# Tuning an antibody against a DUF4440 protein

The target is a DUF4440 domain-containing protein from Dyadobacter: MKQLMTIFLLAIATTAFAQNNPPQPIDGTDCSNLFFKALLEEDANAISGLISNDFTVTNFNGSTIDARALQQAVTQGYIIVDSGMLTGTRTRTYGDVAIVQGIWNVSARIQNNGFNGDVAYTSVCMRSGGNWRVVTVQLTPAQ

The starting binder is an antibody Fv: VH: EVQLVESGGGLVQPGGSLRLSCAASGFTLSDYTMNWVRQAPGKGLEWVGFIRSEAHGGTTEYSTSVKGRFTISRDNSKNTLYLQMNSLRAEDTAVYYCARSERKKGLVFWGQGTLVTVSS VL: DIQMTQSPSSLSASVGDRVTITCRASSSSYLVHWYQQKPGKAPKLLIYDATNLQSGVPSRFSGSGSGTDYTLTISSLQPEDFATYYCQQSFFYPSTFGQGTKLEIK

A model of the two together, with the target as the first chain:
């Protein structure tokens, strides 16, 4: 009885810690939307579960950072997102590839550099092994 | 304790203008994103717009129903938020609330509201 | 714009009842919050981001859901719980509220 209760409580605790990862995205649109939600929440664990190992993001200034750099920048507080709302999200799906585009109305700081305004985004999401992941994001200041 | 007190509501004719105030106490207004939300009599809530914290540029966003007619501003020396309403229409008749955003939590602190009535 | 549609529009229940109120988004949404509003008062945040109980809110309130379907539950209704309840999404521009659900005591 005590051993079964201990195993059950440990399994619940283990499941709870594993469930801190976001649910698997249901499609490419959801994958991209959850990525932007994870940025707003500054949730490095959620980001890790949503991006591919070879993920890149290209910023509005043309610089590109990879999966590890993004995760470290969020964890260390170098990326702060005060607000972020999406509009005009549209998806084109080609088998296991989804191209998700829209406008991100955002207020963020990257180290000492702040940005406030509309950013056009393109997210490329891929389904591999039954799981959707973001493989790249391009961010472009909207006029 | 955080308190928000709206004032400046009243009766106004269509096409007229009105400025609402929201006096804040217990916190520094410019450190937070501040919202205006309205509620027509007997109806639901409608987000009007917000002004971002000073640290994030103090920029504003508006719902499409009011964009171009309403302006949100603040006076840091008075710790007061404003809503300037121009070209008022009958559908702008509502109780107007100011509310403080908490990042990822929505609107935690609200004022009591002030009534604006737009009628001929 | 994301439309948030609440169901039912109103309901009557007795003290002690379990009450559920639903909110359906016109397309998958995120950052869905629940508010309580009593007559003549400002709204009060109950639940943020679908499931998280706001500080100071009784534990009989809970939230669940994802995608398009969200639920607010009151596990054992108290006399002070009669009010109108609103859901809100704050992820897509513009932020939008449901039309409200009025909860009346039998």
């Amino acid at each position: 009885m005590k051993q079964l209760m201990t195993i059950f409580l440990l399994a619940i605790a283990t499941t709870a810690f594993a469930q801190n990862n976001p649910p698997q995205p249901i499609d490419g649109t959801d994958c991209s939307n959850l990525f932007f939600k994870a940025l707003l929440e500054e949730d490095a664990n959620a980001i890790s579960g949503l991006i591919s190992n070879d993920f890149t993001v290209t910023n509005f200034n043309g610089s590109t950072i990879d999966a590890r750099a993004l995760q470290q920048a969020v964890t260390q507080g170098y990326i702060i997102v005060d607000s972020g709302m999406l509009t005009g999200t549209r998806t084109r799906t080609y088998g296991d590839v989804a191209i998700v585009q829209g406008i991100w109305n955002v207020s963020a700081r990257i180290q000492n550099n702040g940005f406030n305004g509309d950013v056009a985004y393109t997210s490329v999401c891929m389904r591999s092994g039954g799981n959707w992941r973001v493989v790249t994001v391009q961010l472009t200041p909207a006029q | 304790e955080v308190q928000l007190v709206e004032s400046g509501g009243g009766l106004v004719q269509p096409g007229g203008s009105l400025r609402l105030s929201c006096a804040a106490s217990g916190f520094t207004l410019s450190d937070y994103t501040m919202n205006w939300v309205r509620q027509a009599p007997g109806k639901g809530l409608e987000w009007v717009g917000f002004i971002r914290s000073e640290a994030h540029g103090g920029t504003t966003e508006y719902s499409t129903s009011v964009k171009g007619r309403f302006t949100i501003s603040r006076d840091n020396s008075k710790n007061t938020l404003y809503l300037q309403m121009n070209s008022l229409r009958a559908e702008d008749t509502a109780v107007y609330y100011c509310a403080r955003s908490e990042r990822k939590k929505g609107l935690v602190f609200w004022g009591q509201g002030t009534l604006v009535t737009v009628s001929s | 714009d994301i439309q948030m549609t609440q169901s039912p529009s109103s309901l009557s229940a007795s003290v002690g009842d379990r009450v559920t109120i639903t909110c359906r988004a016109s397309s998958s949404s995120y950052l869905v919050h629940w508010y309580q509003q009593k007559p003549g008062k400002a709204p009060k945040l109950l639940i943020y981001d679908a499931t998280n109980l706001q500080s100071g809110v009784p534990s009989r309130f809970s939230g669940s859901g994802s995608g398009t379907d969200y639920t607010l539950t009151i596990s054992s209704l108290q006399p002070e719980d009669f009010a109108t309840y609103y859901c809100q999404q704050s992820f897509f521009y513009p932020s939008t509220f449901g039309q409200g659900t009025k909860l009346e005591i039998k």

Numbering runs sequentially along each chain. All structures here are computed, and each change in binding is a model's assessment of the interface rather than a measurement.

The site spans a target helix carrying D30, N33, K37 and E41, the loop residue E42, and strands that include V81 to T87, N105, S107 and N116. The light chain meets the helix and the strand around L86, while the heavy chain covers the helix's end and the strands around D82 and S107. Each trial mutates the best design so far, the incumbent.

## 1. Heavy-chain A55E and light-chain S90Y

Predicted affinity falls with A55E in CDR-H2 and S90Y in CDR-L3. Both original residues only graze the target. The glutamate forms a salt bridge with target R109 and the tyrosine rests against target M85, but heavy-chain R103 loses its hydrogen bond to the target's L40 backbone. That loss may outweigh the gains.

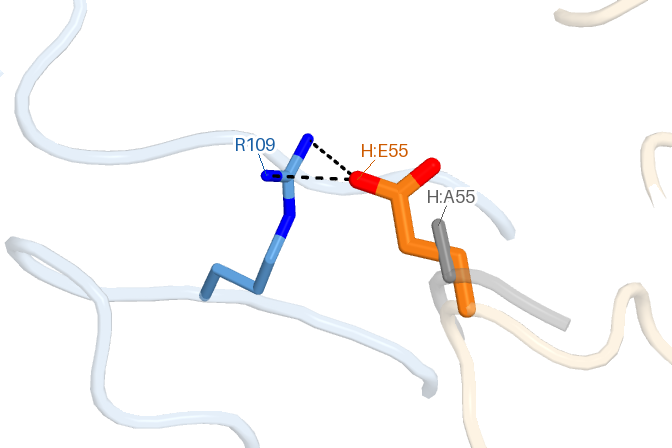
Heavy-chain A55E beside target R109, with the old side chain gray, the new one orange and the target blue. Dashes in these pictures mark polar contacts in a single prediction; the text goes by what most predictions agree on, which may be fewer bonds.

## 2. Light-chain L31V and F92K

L31V in CDR-L1 with F92K in CDR-L3 is predicted to be deleterious. L31 lies against target K37 and F92 against target L86, whereas their replacements hardly reach either. Light-chain Y30 also slips off K37. Lost nonpolar contact is a plausible cause.

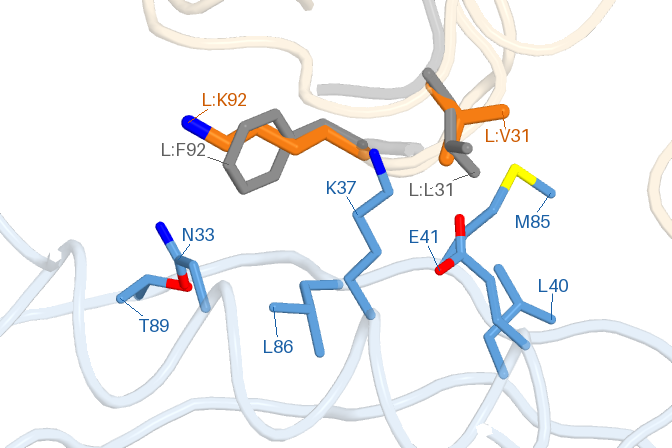
Light-chain L31V and F92K near target K37, L40, M85 and L86.

## 3. Heavy-chain T33Y and T59Y

Tyrosines at CDR-H1 position 33 and CDR-H2 position 59 lower predicted affinity. The threonines make only glancing contact. Y33 reaches target S83 and S107, hydrogen-bonding to the latter, and Y59 leans on target N116. These added contacts do not explain the decline.

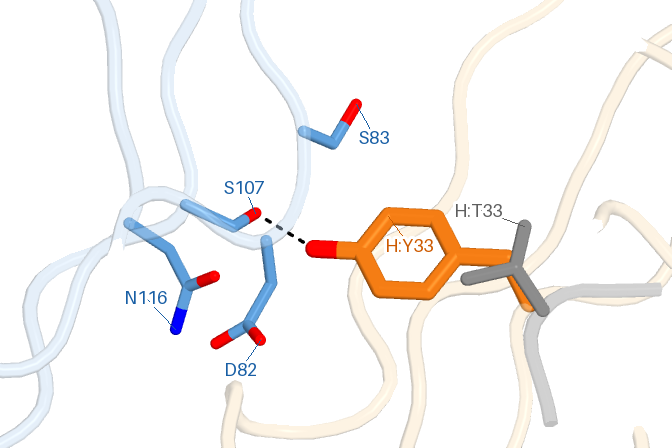
Heavy-chain T33Y with target D82, S83, S107 and N116.

## 4. Light-chain D49E and S95L

The model rates D49E in CDR-L2 plus S95L in CDR-L3 as deleterious. D49 forms a salt bridge with target K37. The longer glutamate loses it yet stays near the like-charged target E41, and light-chain L31 loses K37 too. L95 touches target M85 more fully than serine, apparently without compensating.

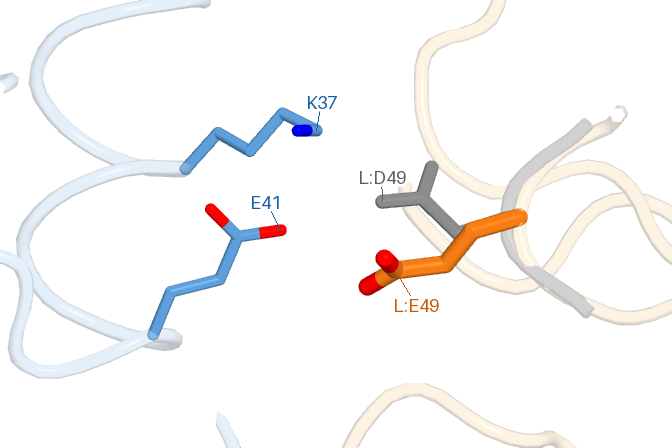
Light-chain D49E with target K37 and E41.

## 5. Heavy-chain R52Y and light-chain Y30L

With R52Y in CDR-H2 and Y30L in CDR-L1, predicted affinity falls sharply. Y52 keeps arginine's hydrogen bond to target N105 but gives up the one to S83, along with the positive charge. L30 still covers target N33, L34 and K37 but cannot hydrogen-bond to D30. Either polar loss could matter.

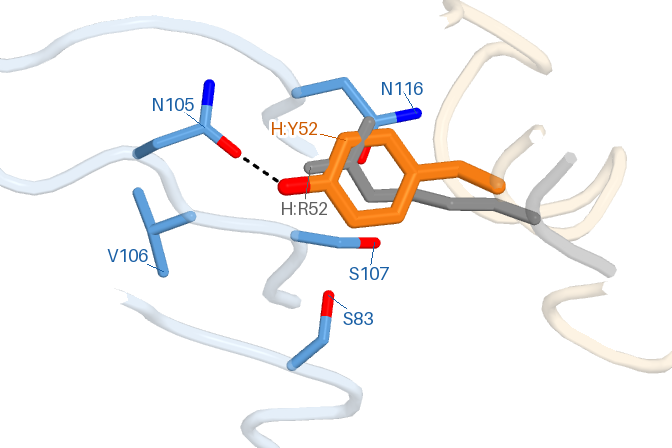
Heavy-chain R52Y with target S83, N105, S107 and N116.

## 6. Light-chain Y30F and F91V

Y30F combined with F91V in CDR-L3 is predicted to be strongly deleterious. The model cannot place this variant reliably, so its contacts are unknown. The mutations remove the hydroxyl that bonds to target D30 and the ring that spans target N33, F36, K37 and L86.

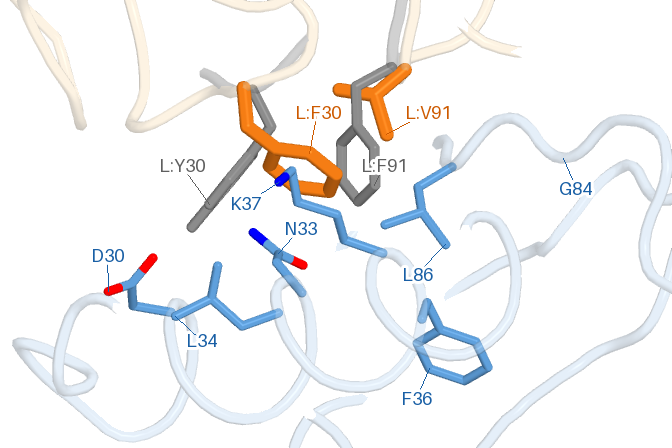
Light-chain Y30F and F91V with target D30, N33, F36, K37 and L86.

## 7. Heavy-chain G57D and light-chain Y30F

Pairing G57D in CDR-H2 with Y30F also brings a steep fall in predicted affinity. Position 57 only brushes target N116 before and after. F30 keeps tyrosine's packing but lacks its bond to target D30. This suggests the hydroxyl matters, although replacing a flexible glycine could carry its own cost.

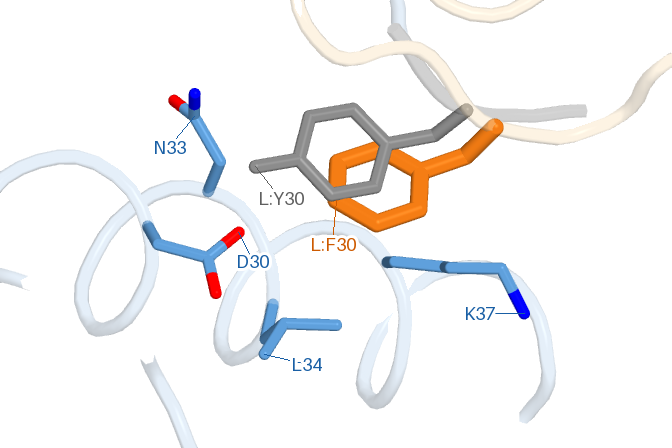
Light-chain Y30F with target D30, N33, L34 and K37.

## 8. Heavy-chain R52K and R103K

R52K in CDR-H2 with R103K in CDR-H3 is predicted to be beneficial, and this variant becomes the incumbent. K52 keeps the hydrogen bond to target N105 and trades S83 for S107 and N116. K103 retains the salt bridge with target E42 and the bond to the L40 backbone, adds a bond to the V81 backbone, and nestles against L40. Nearby, heavy-chain H56 and T59 gain bonds to target D82 and N116, respectively.

Lysine's compact charged tip may fit these acceptors better than arginine's broad one, though the credit cannot be divided between the mutations.

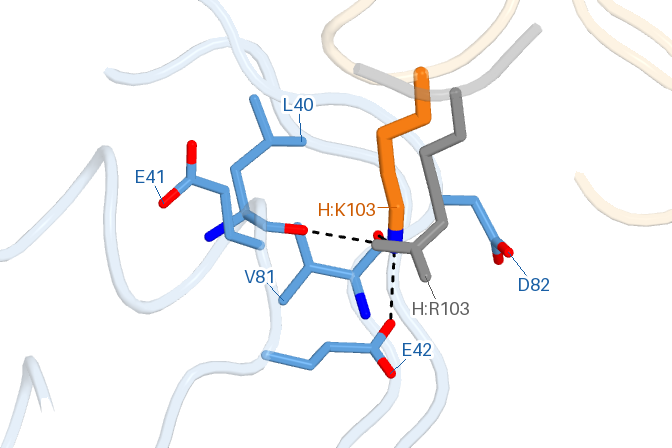
Heavy-chain R103K with target L40, E42, V81 and D82.

## 9. Light-chain D49N and P94F

Predicted affinity drops heavily with D49N and the CDR-L3 mutation P94F. Asparagine hydrogen-bonds to target K37 and E41 but forfeits the salt bridge. P94 skims target M85, while F94 finds no stable contact, and heavy-chain K103 lets go of target L40. The missing charge may be responsible, or the loop may need its proline.

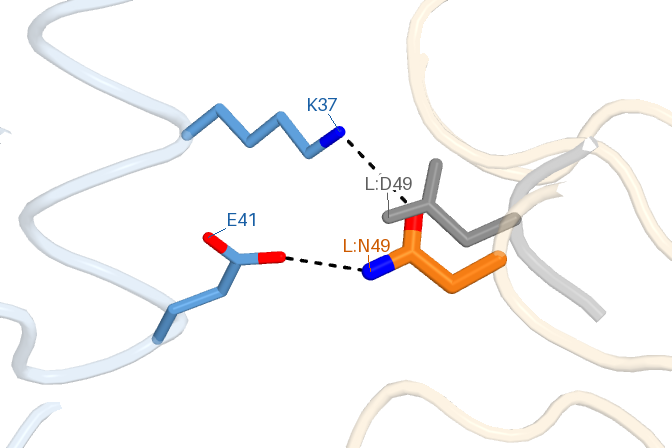
Light-chain D49N with target K37 and E41.

## 10. Light-chain Y30T and L31W

The CDR-L1 neighbors Y30T and L31W are together predicted to be highly deleterious. In the incumbent, Y30 hydrogen-bonds to target D30 and N33, but threonine touches only K37. W31 extends leucine's reach from K37 to target L40 and E41, while several heavy-chain contacts with target N116 disappear. A larger residue next door does not seem to replace the tyrosine.

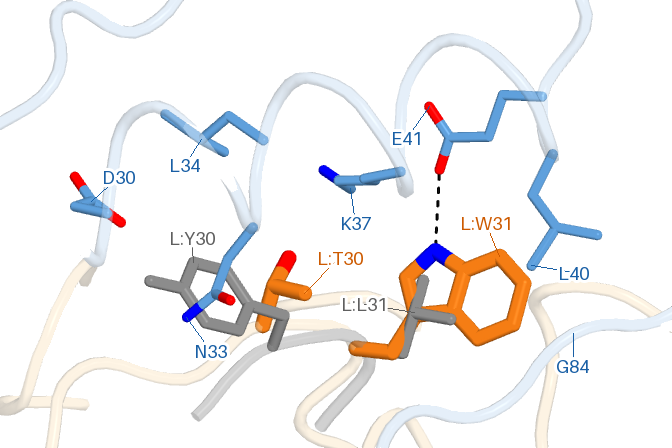
Light-chain Y30T and L31W with target D30, N33, K37, L40 and E41.

## 11. Light-chain Y30R and Y93W

Y30R with Y93W in CDR-L3 produces a large fall in predicted affinity. Arginine forms a salt bridge with target D30 but abandons N33. W93 preserves tyrosine's contact with target M85 and its backbone pairing with L86, yet loses a backbone bond to T87. Matching D30's charge is not enough in this pairing.

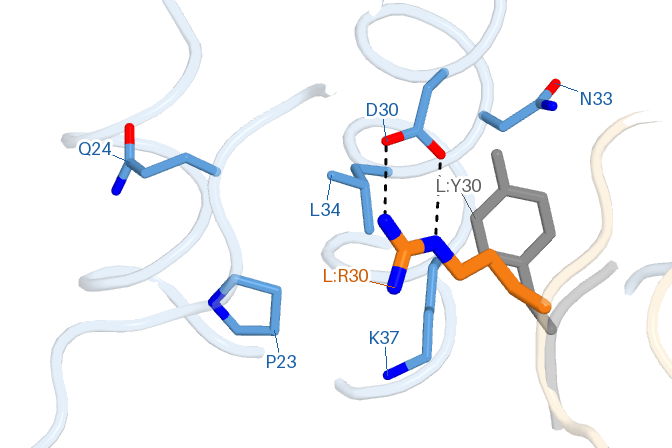
Light-chain Y30R with target D30, N33, L34 and K37.

## 12. Heavy-chain K52S and K103W

Replacing these lysines with serine and tryptophan cuts predicted affinity severely. S52 appears too short to bond with target N105, S107 and N116. W103 lies against target L40, D82 and S83, but loses the E42 salt bridge and the bonds to the target backbone. Bulk looks like a poor substitute for polar partners here.

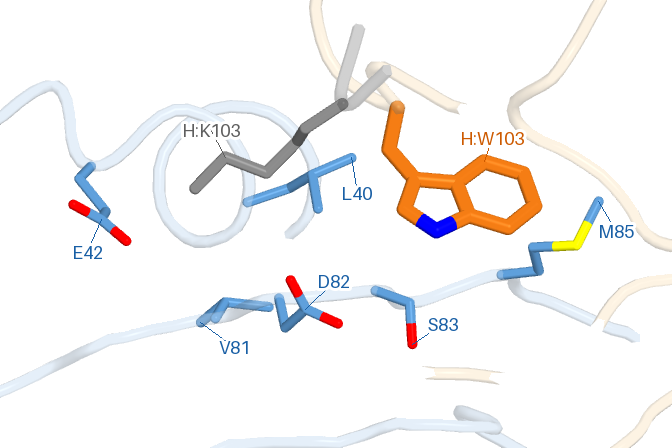
Heavy-chain K103W with target L40, E42, V81, D82 and S83.

## 13. Heavy-chain H56K and light-chain Y30Q

H56K in CDR-H2 alongside Y30Q is predicted to be very deleterious. Histidine hydrogen-bonds to target D82 and contacts S107, A108 and N116. Lysine bonds to D82's backbone instead and leaves A108 and N116. Q30 bonds to target K37 rather than D30 and N33, so both mutations may contribute.

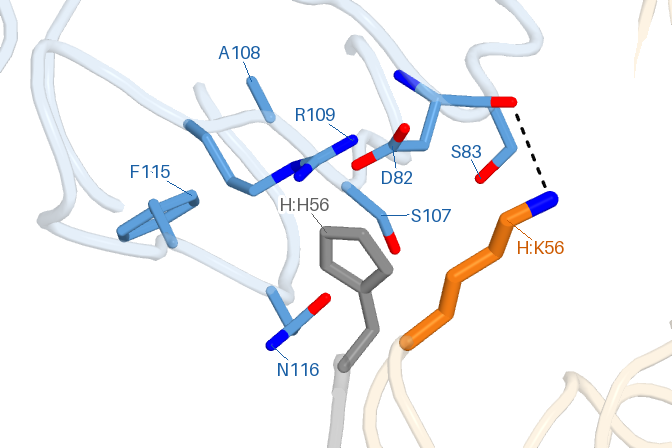
Heavy-chain H56K with target D82, S83, S107, A108 and N116.

## 14. Light-chain Y30H and P94I

Predicted affinity falls a long way with Y30H and P94I. No trustworthy bound arrangement emerges, so any explanation is tentative. Histidine is shorter than the tyrosine that reaches target D30, and losing the proline beside target M85 could reshape CDR-L3.

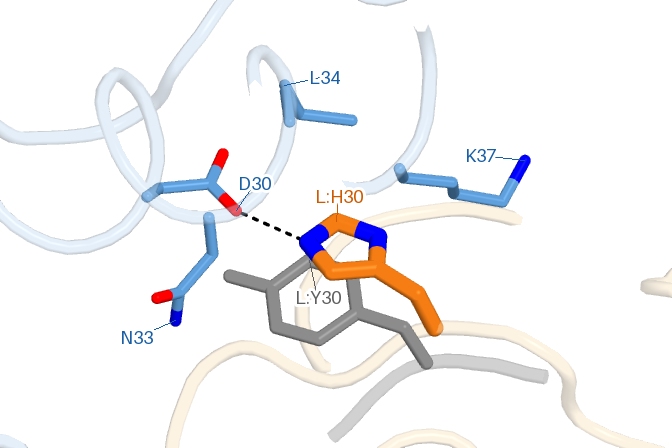
Light-chain Y30H with target D30, N33, L34 and K37.

## 15. Heavy-chain K52S and light-chain S90V

K52S, now with S90V, is again predicted to be strongly deleterious. Position 90 remains on the fringe of target M85. S52 loses lysine's hydrogen bonds, and heavy-chain K103 disengages from target L40. Together with trial 12, this suggests that position 52 needs a long donor.

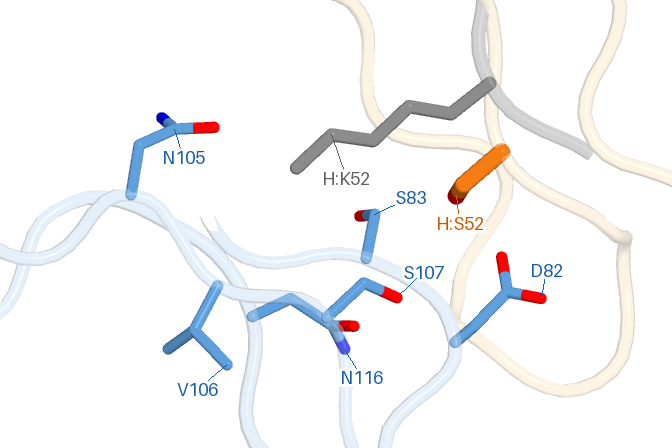
Heavy-chain K52S with target N105, S107 and N116.

## 16. Heavy-chain K104L and light-chain Y93L

Predicted affinity rises with K104L in CDR-H3 and Y93L in CDR-L3, and both enter the incumbent. K104 touches target E41 without a salt bridge, whereas leucine contacts both E41 and L40. L93 keeps the contact with target M85 and the backbone bonds to L86 and T87, and also reaches N105. Heavy-chain F50 settles against M85. Better nonpolar fit is a reasonable reading, though neither mutation is tested alone.

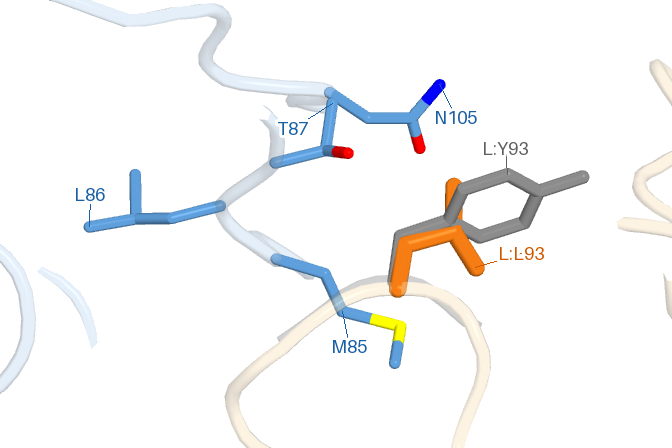
Light-chain Y93L with target M85, L86, T87 and N105.

## 17. Light-chain L31M and F91L

L31M with F91L is predicted to be deleterious. Methionine keeps leucine's contact with target K37 and adds L40. L91 holds on to target L86 but loses the ring's contacts with N33 and K37, suggesting that bridging helix and strand takes a larger side chain.

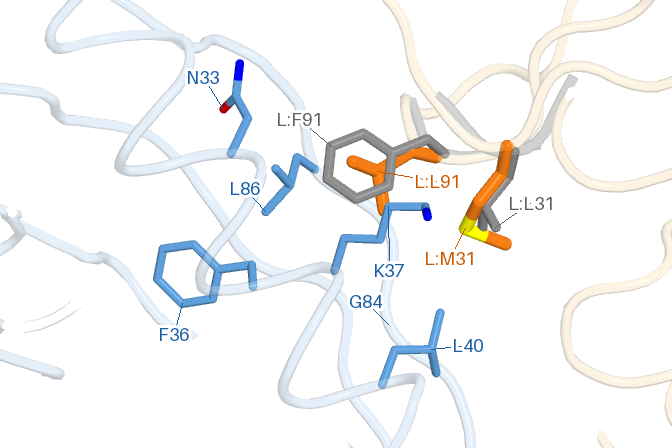
Light-chain L31M and F91L with target N33, K37, L40 and L86.

## What this target wants

The best design by prediction carries heavy-chain R52K, R103K and K104L with light-chain Y93L, and its interface is modelled with confidence: VH: EVQLVESGGGLVQPGGSLRLSCAASGFTLSDYTMNWVRQAPGKGLEWVGFIKSEAHGGTTEYSTSVKGRFTISRDNSKNTLYLQMNSLRAEDTAVYYCARSEKLKGLVFWGQGTLVTVSS VL: DIQMTQSPSSLSASVGDRVTITCRASSSSYLVHWYQQKPGKAPKLLIYDATNLQSGVPSRFSGSGSGTDYTLTISSLQPEDFATYYCQQSFFLPSTFGQGTKLEIK

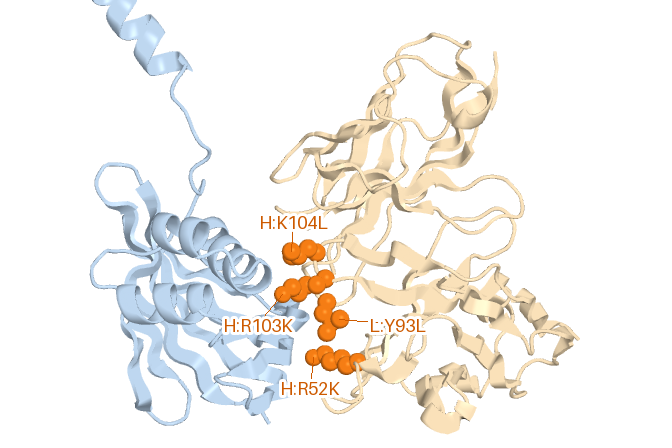
The final complex, with the target pale blue, the binder pale orange and side chains that differ from the start as orange spheres.

Because mutations come in pairs, each position's preference is an inference. In the heavy chain, the predictions favor lysine at 52 to bond with target N105 and S107, and lysine at 103 for target E42 and the L40 and V81 backbones. They also favor histidine at 56 beside target D82 and leucine at 104 against L40.

In the light chain, they favor tyrosine at 30, with its ring along the helix and its hydroxyl toward target D30; every variant replacing it scores far worse. Target K37 is best served by aspartate at 49 and leucine at 31. Phenylalanines at 91 and 92 and leucine at 93 cover target M85 and L86, where backbone hydrogen bonds join CDR-L3 to the strand.

The predictions argue against shortening heavy-chain 52, losing the salt bridges to target K37 or E42, shrinking light-chain F91, replacing light-chain P94, or enlarging peripheral residues merely to add contact.